# Nanobody variants against a HicA family toxin

The target is an addiction module toxin of the HicA family.

Target sequence: MSSVDYSRLRSLAARRLIRALLDEGFLFVRQRGSHRRYAHPDGRRVTVPFTRSGETFAAGTLKSIIELQAKWSGEDLQRMGLL

Starting nanobody, numbered sequentially along the chain: EVQVVESGGGLVQPGGSLRLSCAASGFTDGGKNQVTAWYRQAPGNQHERVAIILLKGRTHYPDSVKGRFTISRDNAKNTGYLQMNSLKSEDTAVYYCARIKINWDLGTPTYYWGQGTQVTVSS

A model of the two together, with the target as the first chain:
Amino acid sequence: MSSVDYSRLRSLAARRLIRALLDEGFLFVRQRGSHRRYAHPDGRRVTVPFTRSGETFAAGTLKSIIELQAKWSGEDLQRMGLL
Amino acid sequence: EVQVVESGGGLVQPGGSLRLSCAASGFTDGGKNQVTAWYRQAPGNQHERVAIILLKGRTHYPDSVKGRFTISRDNAKNTGYLQMNSLKSEDTAVYYCARIKINWDLGTPTYYWGQGTQVTVSS
């Protein structure tokens, strides 16, 4: 089990998280208010809080997106260049 | 102007093979920032995606065609392909190519569709 320090990822801008989602094959579904949804061909779905591309996330929000929704491990994050 | 043109459809017997092509032109990036996918729709059925090849080359297929269909691309020709083997009567449909361009600033896609090519599997 990789222990990822999400507090160190707090500067990750929304545009960079979205770029990683797109690079990994997630595709935009829709945006409803400040919530943007992406879906992967394998069935995974991710909702990203998004009002502007430069915003960042609380560590808990980022952890939910990465671990619960995108199902990425610390190894995946290293391969994507996020760690 | 972006254009997407499918070709390669036709009439085949069960067990036969076809290779569909999806040629694209008019993209300023030479087509390298585009996801390619194939969809099909038969009368009376919902449309479905039968293959997708992602920017980094990973592919996905639904169970209905997995092992029989192979998507590929040739970036030099800005062309995608769908190799269809072991065709069955239930594969009869109009097949559509989609080129999905990612807007990296907005994080949203633009879909460019071909007009469709008929595939008929009949003994």

Every structure and binding verdict here comes from prediction, not measurement.

## Glycine 107 to alanine

In the binder's CDR3 loop, Gly107 makes a backbone hydrogen bond to target Tyr38. Carrying alanine here, the binder is predicted to attach less firmly than its parent, the best design so far. The variant has no reliable pose, but even a methyl group may crowd this spot or restrict the loop's shape.

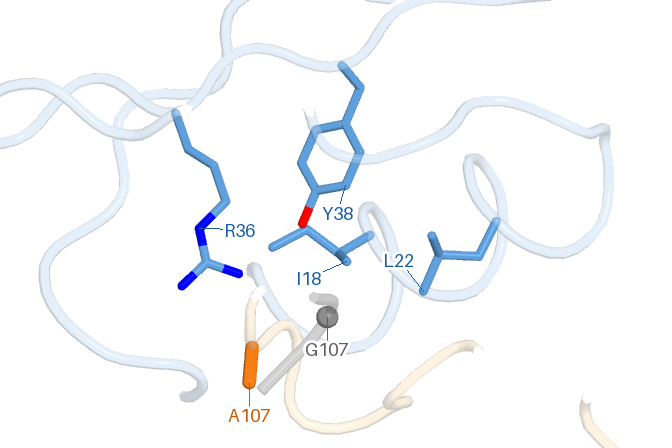
Glycine 107 (gray) to alanine (orange), overlaid on the parent's pose, with target Ile18, Leu22, Arg36 and Tyr38 in blue. Here and below, any dashes link polar atoms that lie close in one sampled model; a bond that most other predictions lack is treated as absent in the text.

## Threonine 108 to tryptophan

Binder Thr108 rests against target Phe28. With tryptophan in its place, binding is expected to decrease. The modelled complex is uncertain, though the double ring may simply need more room than is available.

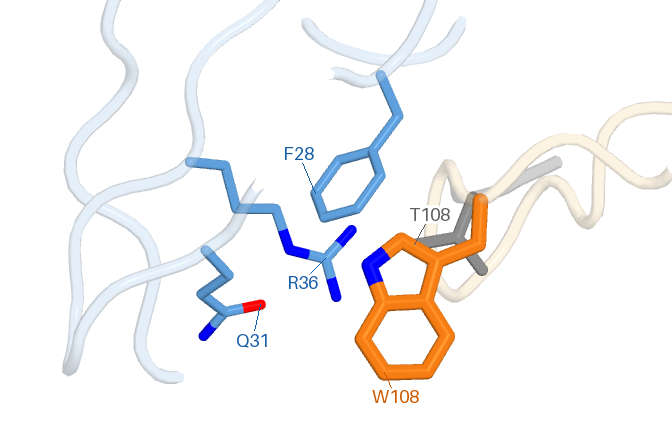
Threonine 108 to tryptophan, near target Phe28, Gln31 and Arg36.

## Histidine 60 to arginine

In the binder's CDR2, His60 lies against target His40 and Pro41. For arginine, the prediction is that binding goes down. No dependable pose emerges; perhaps a flexible, charged chain fits those two rings less well than histidine's flat face does.

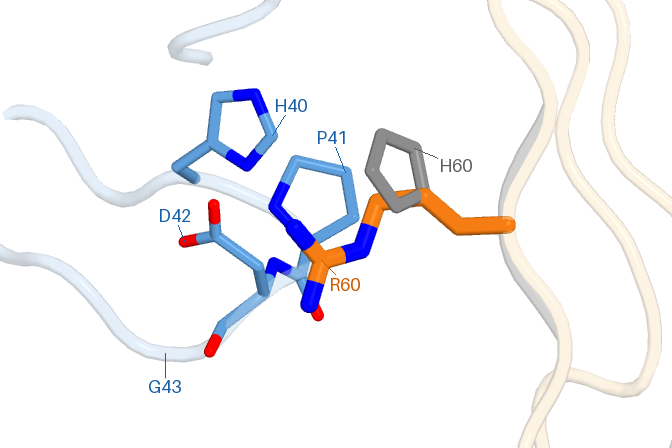
Histidine 60 to arginine, overlaid on the parent's pose, near target His40, Pro41 and Asp42.

## Leucine 106 to glutamate

Binder Leu106 forms a backbone hydrogen bond with target Arg36. The binder bearing glutamate is predicted to stick about as well as the parent, which stays in place. The bond survives, probably because it does not depend on leucine's side chain.

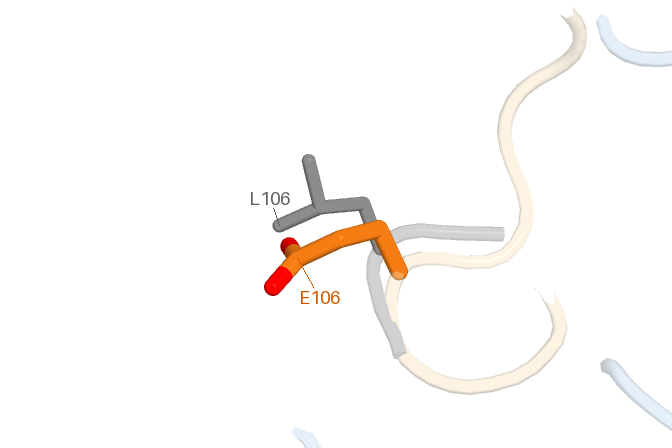
Leucine 106 to glutamate, with no target residue close enough to draw.

## Isoleucine 102 to leucine

Binder Ile102 makes a hydrophobic contact with target Leu22. The expectation is that leucine weakens binding. Its contacts cannot be assigned with confidence. Since the two side chains are isomers, the position of the branch seems to matter.

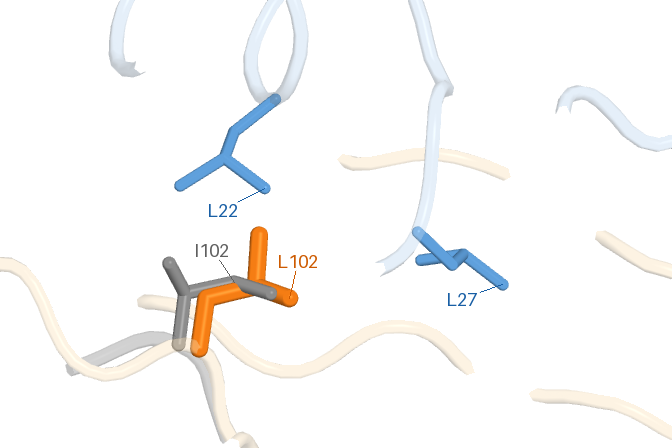
Isoleucine 102 to leucine, beside target Leu22 and Leu27.

## Leucine 106 to histidine

This swap returns to binder Leu106, with its backbone bond to target Arg36. It would seem that histidine leaves predicted affinity lower. There is no trustworthy pose, and the contacts do not explain why glutamate is tolerated while histidine is not.

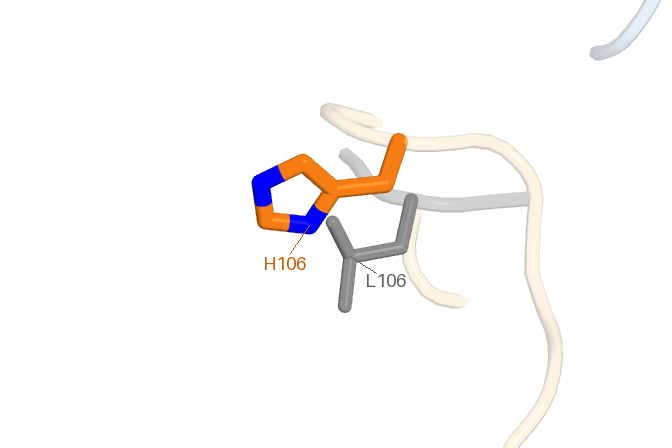
Leucine 106 to histidine, with no target residue within drawing range.

## Tryptophan 104 to glutamate

Binder Trp104 covers Arg19, Leu22 and Asp23 on a target helix. Carrying glutamate, the binder is predicted to attach about as firmly, so the parent stays.

Glu104 trades that packing for a backbone hydrogen bond to target Arg15. Binder Leu106 now touches target Arg15 and Ile18, and takes over from binder Gly107 in bonding to target Tyr38. This rearrangement may offset the missing ring.

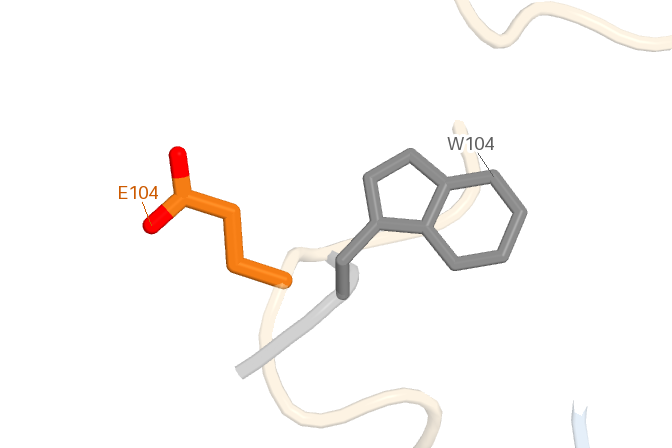
Tryptophan 104 to glutamate, with the parent overlaid on the new pose and no target residue near enough to draw.

## Tyrosine 111 to phenylalanine

Binder Tyr111 only grazes target Leu27. Once phenylalanine removes its hydroxyl, binding is expected to decrease. The variant cannot be placed reliably, and so faint a contact does not explain the loss. The hydroxyl might help support the binder's own loop.

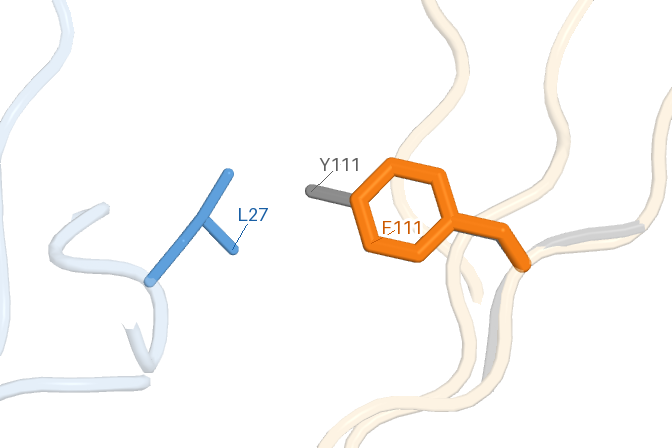
Tyrosine 111 to phenylalanine, overlaid on the parent's pose, near target Leu27.

## Histidine 60 to leucine

Leucine replaces binder His60, the neighbour of target His40 and Pro41. The computed call is that binding is down, and the pose is uncertain. Taken with the arginine variant, this suggests that neither positive charge nor hydrophobicity alone substitutes for a ring.

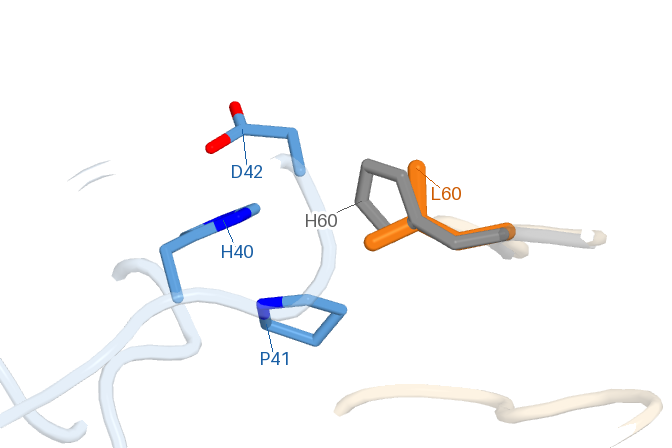
Histidine 60 to leucine, overlaid on the parent's pose, near target His40, Pro41 and Asp42.

## Tryptophan 104 to phenylalanine

A smaller aromatic replaces binder Trp104, which lies over target Arg19, Leu22 and Asp23. The binder bearing phenylalanine is predicted to stick better, and it becomes the parent.

Phe104 stays against target Arg19 and Leu22 but leaves Asp23. Binder Leu106 gains contacts with target Arg15, Ile18 and Phe50, while binder Gly107 loses its bond to target Tyr38. The smaller ring may let the loop settle while still covering the helix.

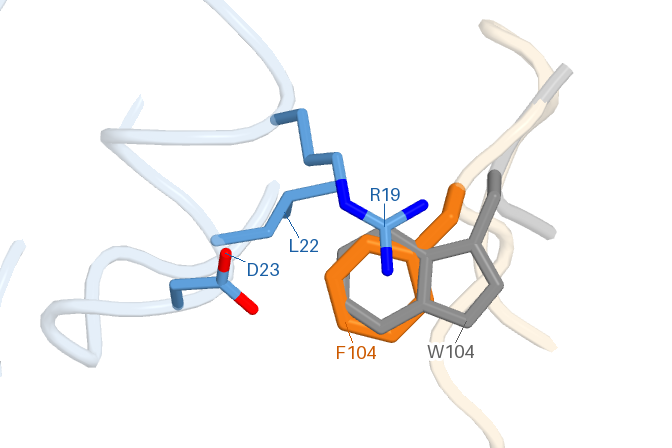
Tryptophan 104 to phenylalanine, beside target Arg19, Leu22 and Asp23.

## Leucine 54 to phenylalanine

In this parent, binder Leu54 nestles against target Gly25 and Pro41. The prediction is that phenylalanine greatly weakens binding. No credible pose results. Glycine allows a close approach to the target's backbone, which probably leaves little space for a larger, rigid ring.

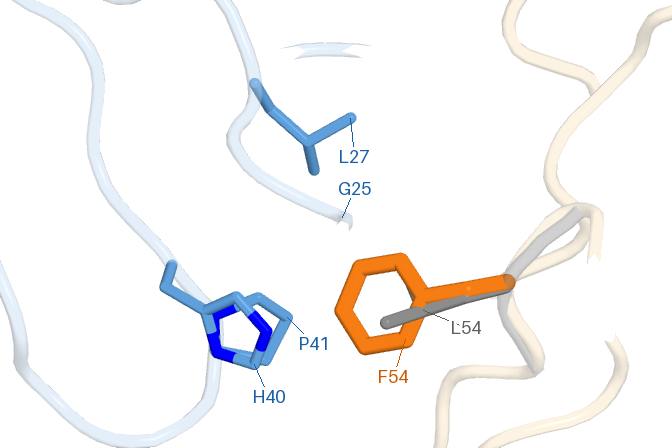
Leucine 54 to phenylalanine, overlaid on the parent's pose, near target Gly25, Leu27, His40 and Pro41.

## Leucine 106 to phenylalanine

Binder Leu106 now touches target Arg15, Ile18, Phe50 and Ser53, besides its backbone bond to Arg36. Phenylalanine appears to leave modelled affinity lower. The ring keeps the same packing partners, but the hydrogen bond disappears, perhaps because the extra bulk displaces the backbone.

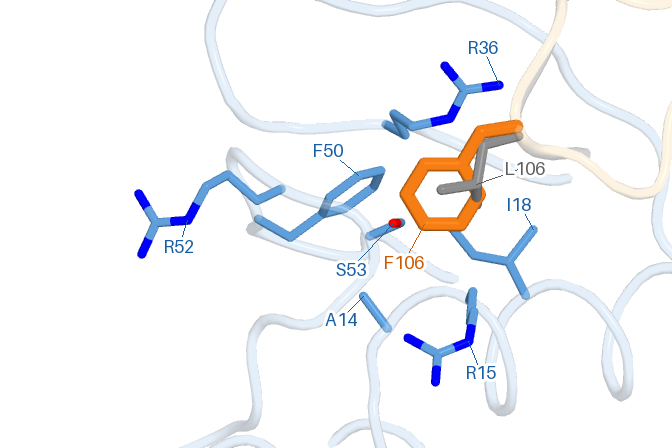
Leucine 106 to phenylalanine, among target Arg15, Ile18, Arg36, Phe50 and Ser53.

## Isoleucine 52 to proline

Binder Ile52 presses against target Pro41. Carrying proline here, the binder is predicted to attach far less firmly, with no reliable pose. Proline lacks an amide hydrogen and constrains the backbone, so it may distort CDR2 as well as removing isoleucine's contact.

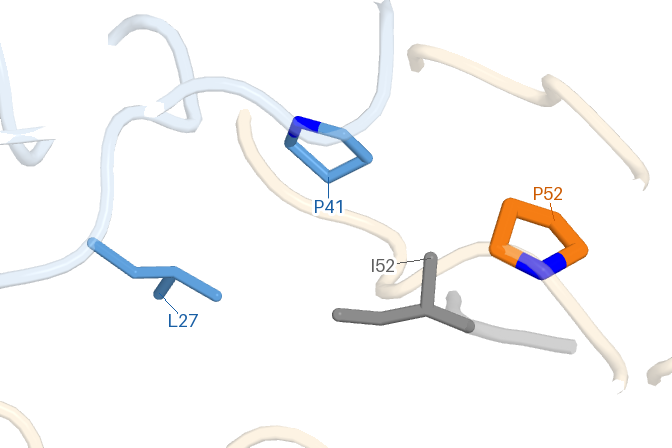
Isoleucine 52 to proline, overlaid on the parent's pose, near target Leu27 and Pro41.

## Histidine 60 to tyrosine

Binder His60 still meets target His40 and Pro41. With tyrosine there, binding is expected to increase, and this variant, which retains Phe104, becomes the parent. Tyr60 keeps both contacts and also reaches target Asp42. Unlike arginine or leucine, it preserves an aromatic face, and its greater reach likely adds useful packing.

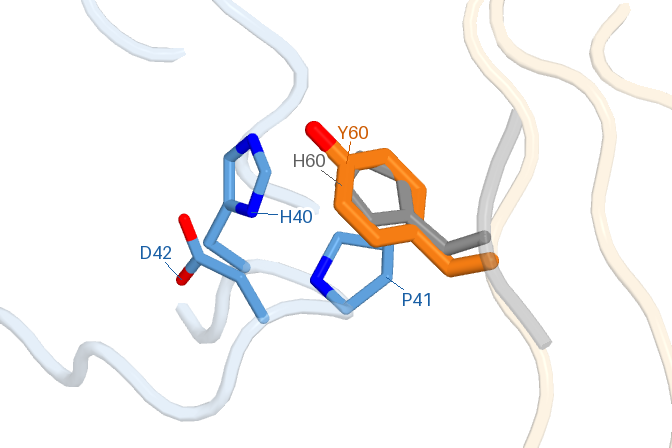
Histidine 60 to tyrosine, beside target His40, Pro41 and Asp42.

## Phenylalanine 104 to glutamate

Binder Phe104 sits on target Arg19 and Leu22. For glutamate, predicted binding is down. Glu104 merely brushes Arg19, and binder Leu106 loses target Phe50 and Ser53, so reduced packing is the likely cost. Glutamate roughly matches tryptophan but falls short of phenylalanine: a swap's outcome depends on what it replaces.

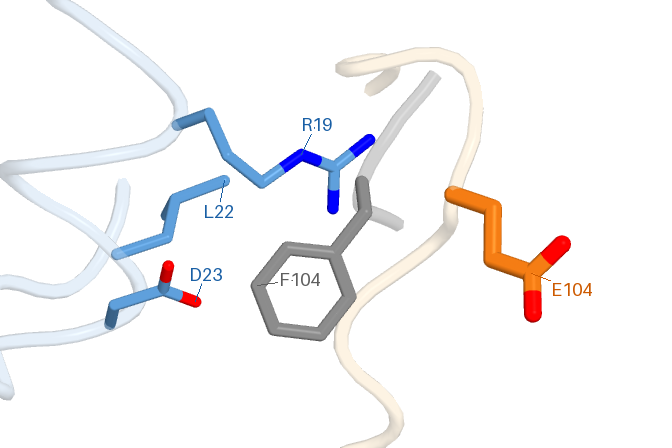
Phenylalanine 104 to glutamate, near target Arg19, Leu22 and Asp23.

## Phenylalanine 104 to tyrosine

This swap adds a hydroxyl to the binder ring that contacts target Arg19 and Leu22. The binder bearing tyrosine is predicted to stick about as well as the parent, so Phe104 stays.

Tyr104 keeps those contacts, and both touches and hydrogen-bonds to target Asp23. Polar groups must give up water to pair with each other, which may cancel the benefit here.

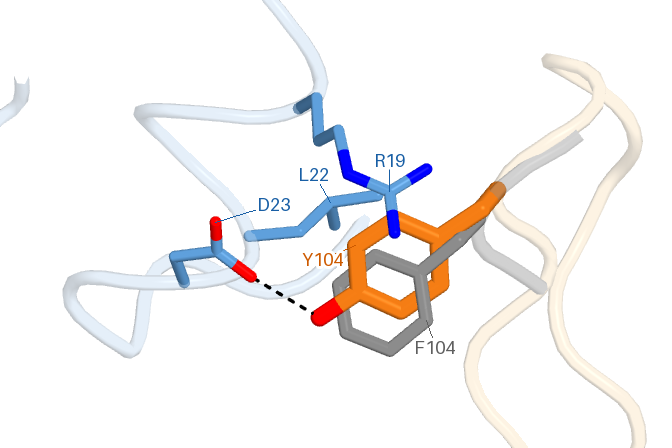
Phenylalanine 104 to tyrosine, beside target Arg19, Leu22 and Asp23.

## Proline 109 to glutamine

Binder Pro109 leans on Phe28 in a target strand. The expectation is that glutamine greatly strengthens binding, and the swap is kept.

Gln109 contacts target Leu27 and Phe28 and hydrogen-bonds to the Phe28 backbone. Binder Gly107 gains backbone bonds to target Arg36 and Tyr38, and binder Lys56 adds a salt bridge to target Asp23. Meanwhile, binder Leu106 gives up target Arg15, Ile18 and Phe50. Both glutamine's new bond and release from proline's rigidity may help reseat the loop.

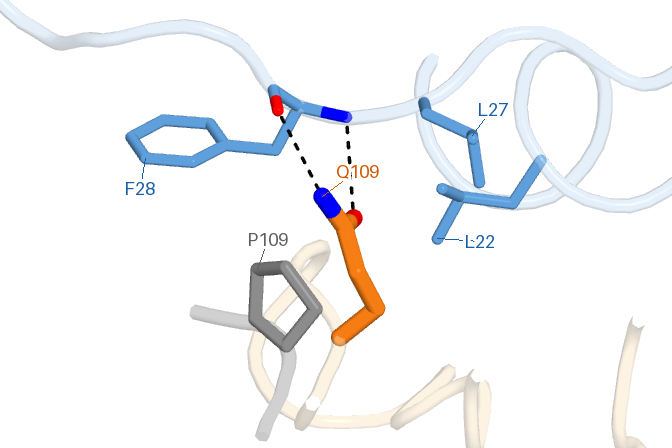
Proline 109 to glutamine, near target Leu22, Leu27 and Phe28.

## The resulting design

The best design overall combines tryptophan 104 to phenylalanine, histidine 60 to tyrosine and proline 109 to glutamine. It is predicted to bind far better than the start, and its interface is modelled with confidence.

Final sequence: EVQVVESGGGLVQPGGSLRLSCAASGFTDGGKNQVTAWYRQAPGNQHERVAIILLKGRTYYPDSVKGRFTISRDNAKNTGYLQMNSLKSEDTAVYYCARIKINFDLGTQTYYWGQGTQVTVSS

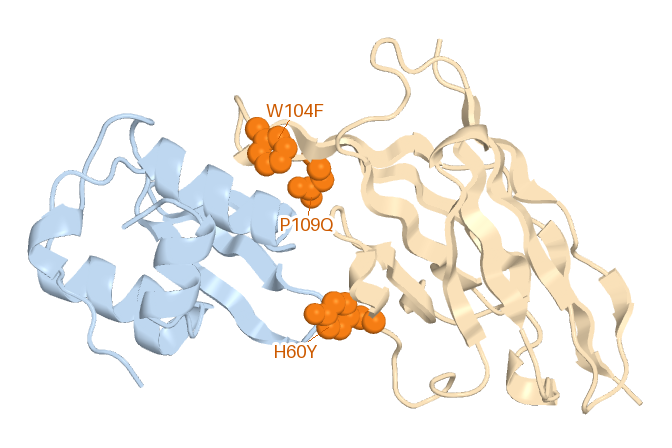
The final complex, with the target pale blue, the binder pale orange and side chains that differ from the start as orange spheres.

## What this target wants from a binder

Around target Pro41, the predictions favor an aromatic residue at binder position 60, with tyrosine the best tried, alongside aliphatic Ile52 and Leu54. Against the target helix bearing Leu22, they favor isoleucine at 102 and phenylalanine or tyrosine at 104. Binder Lys56 pairs with target Asp23 and Glu24, and binder Asp105 with target Arg19, although no swap tests these salt bridges.

Along the target's strands, the predictions favor glutamine at binder position 109 to reach the Phe28 backbone, and glycine at 107 for backbone bonds to Arg36 and Tyr38. They also support keeping binder Thr108 and Tyr111.

They disfavor proline at 52 and phenylalanine at 54 most strongly, followed by swaps such as aromatic rings at 106 or 108 and loss of the ring at 60. Fit seems to matter more than added bulk, and an extra hydrogen bond does not always raise predicted affinity.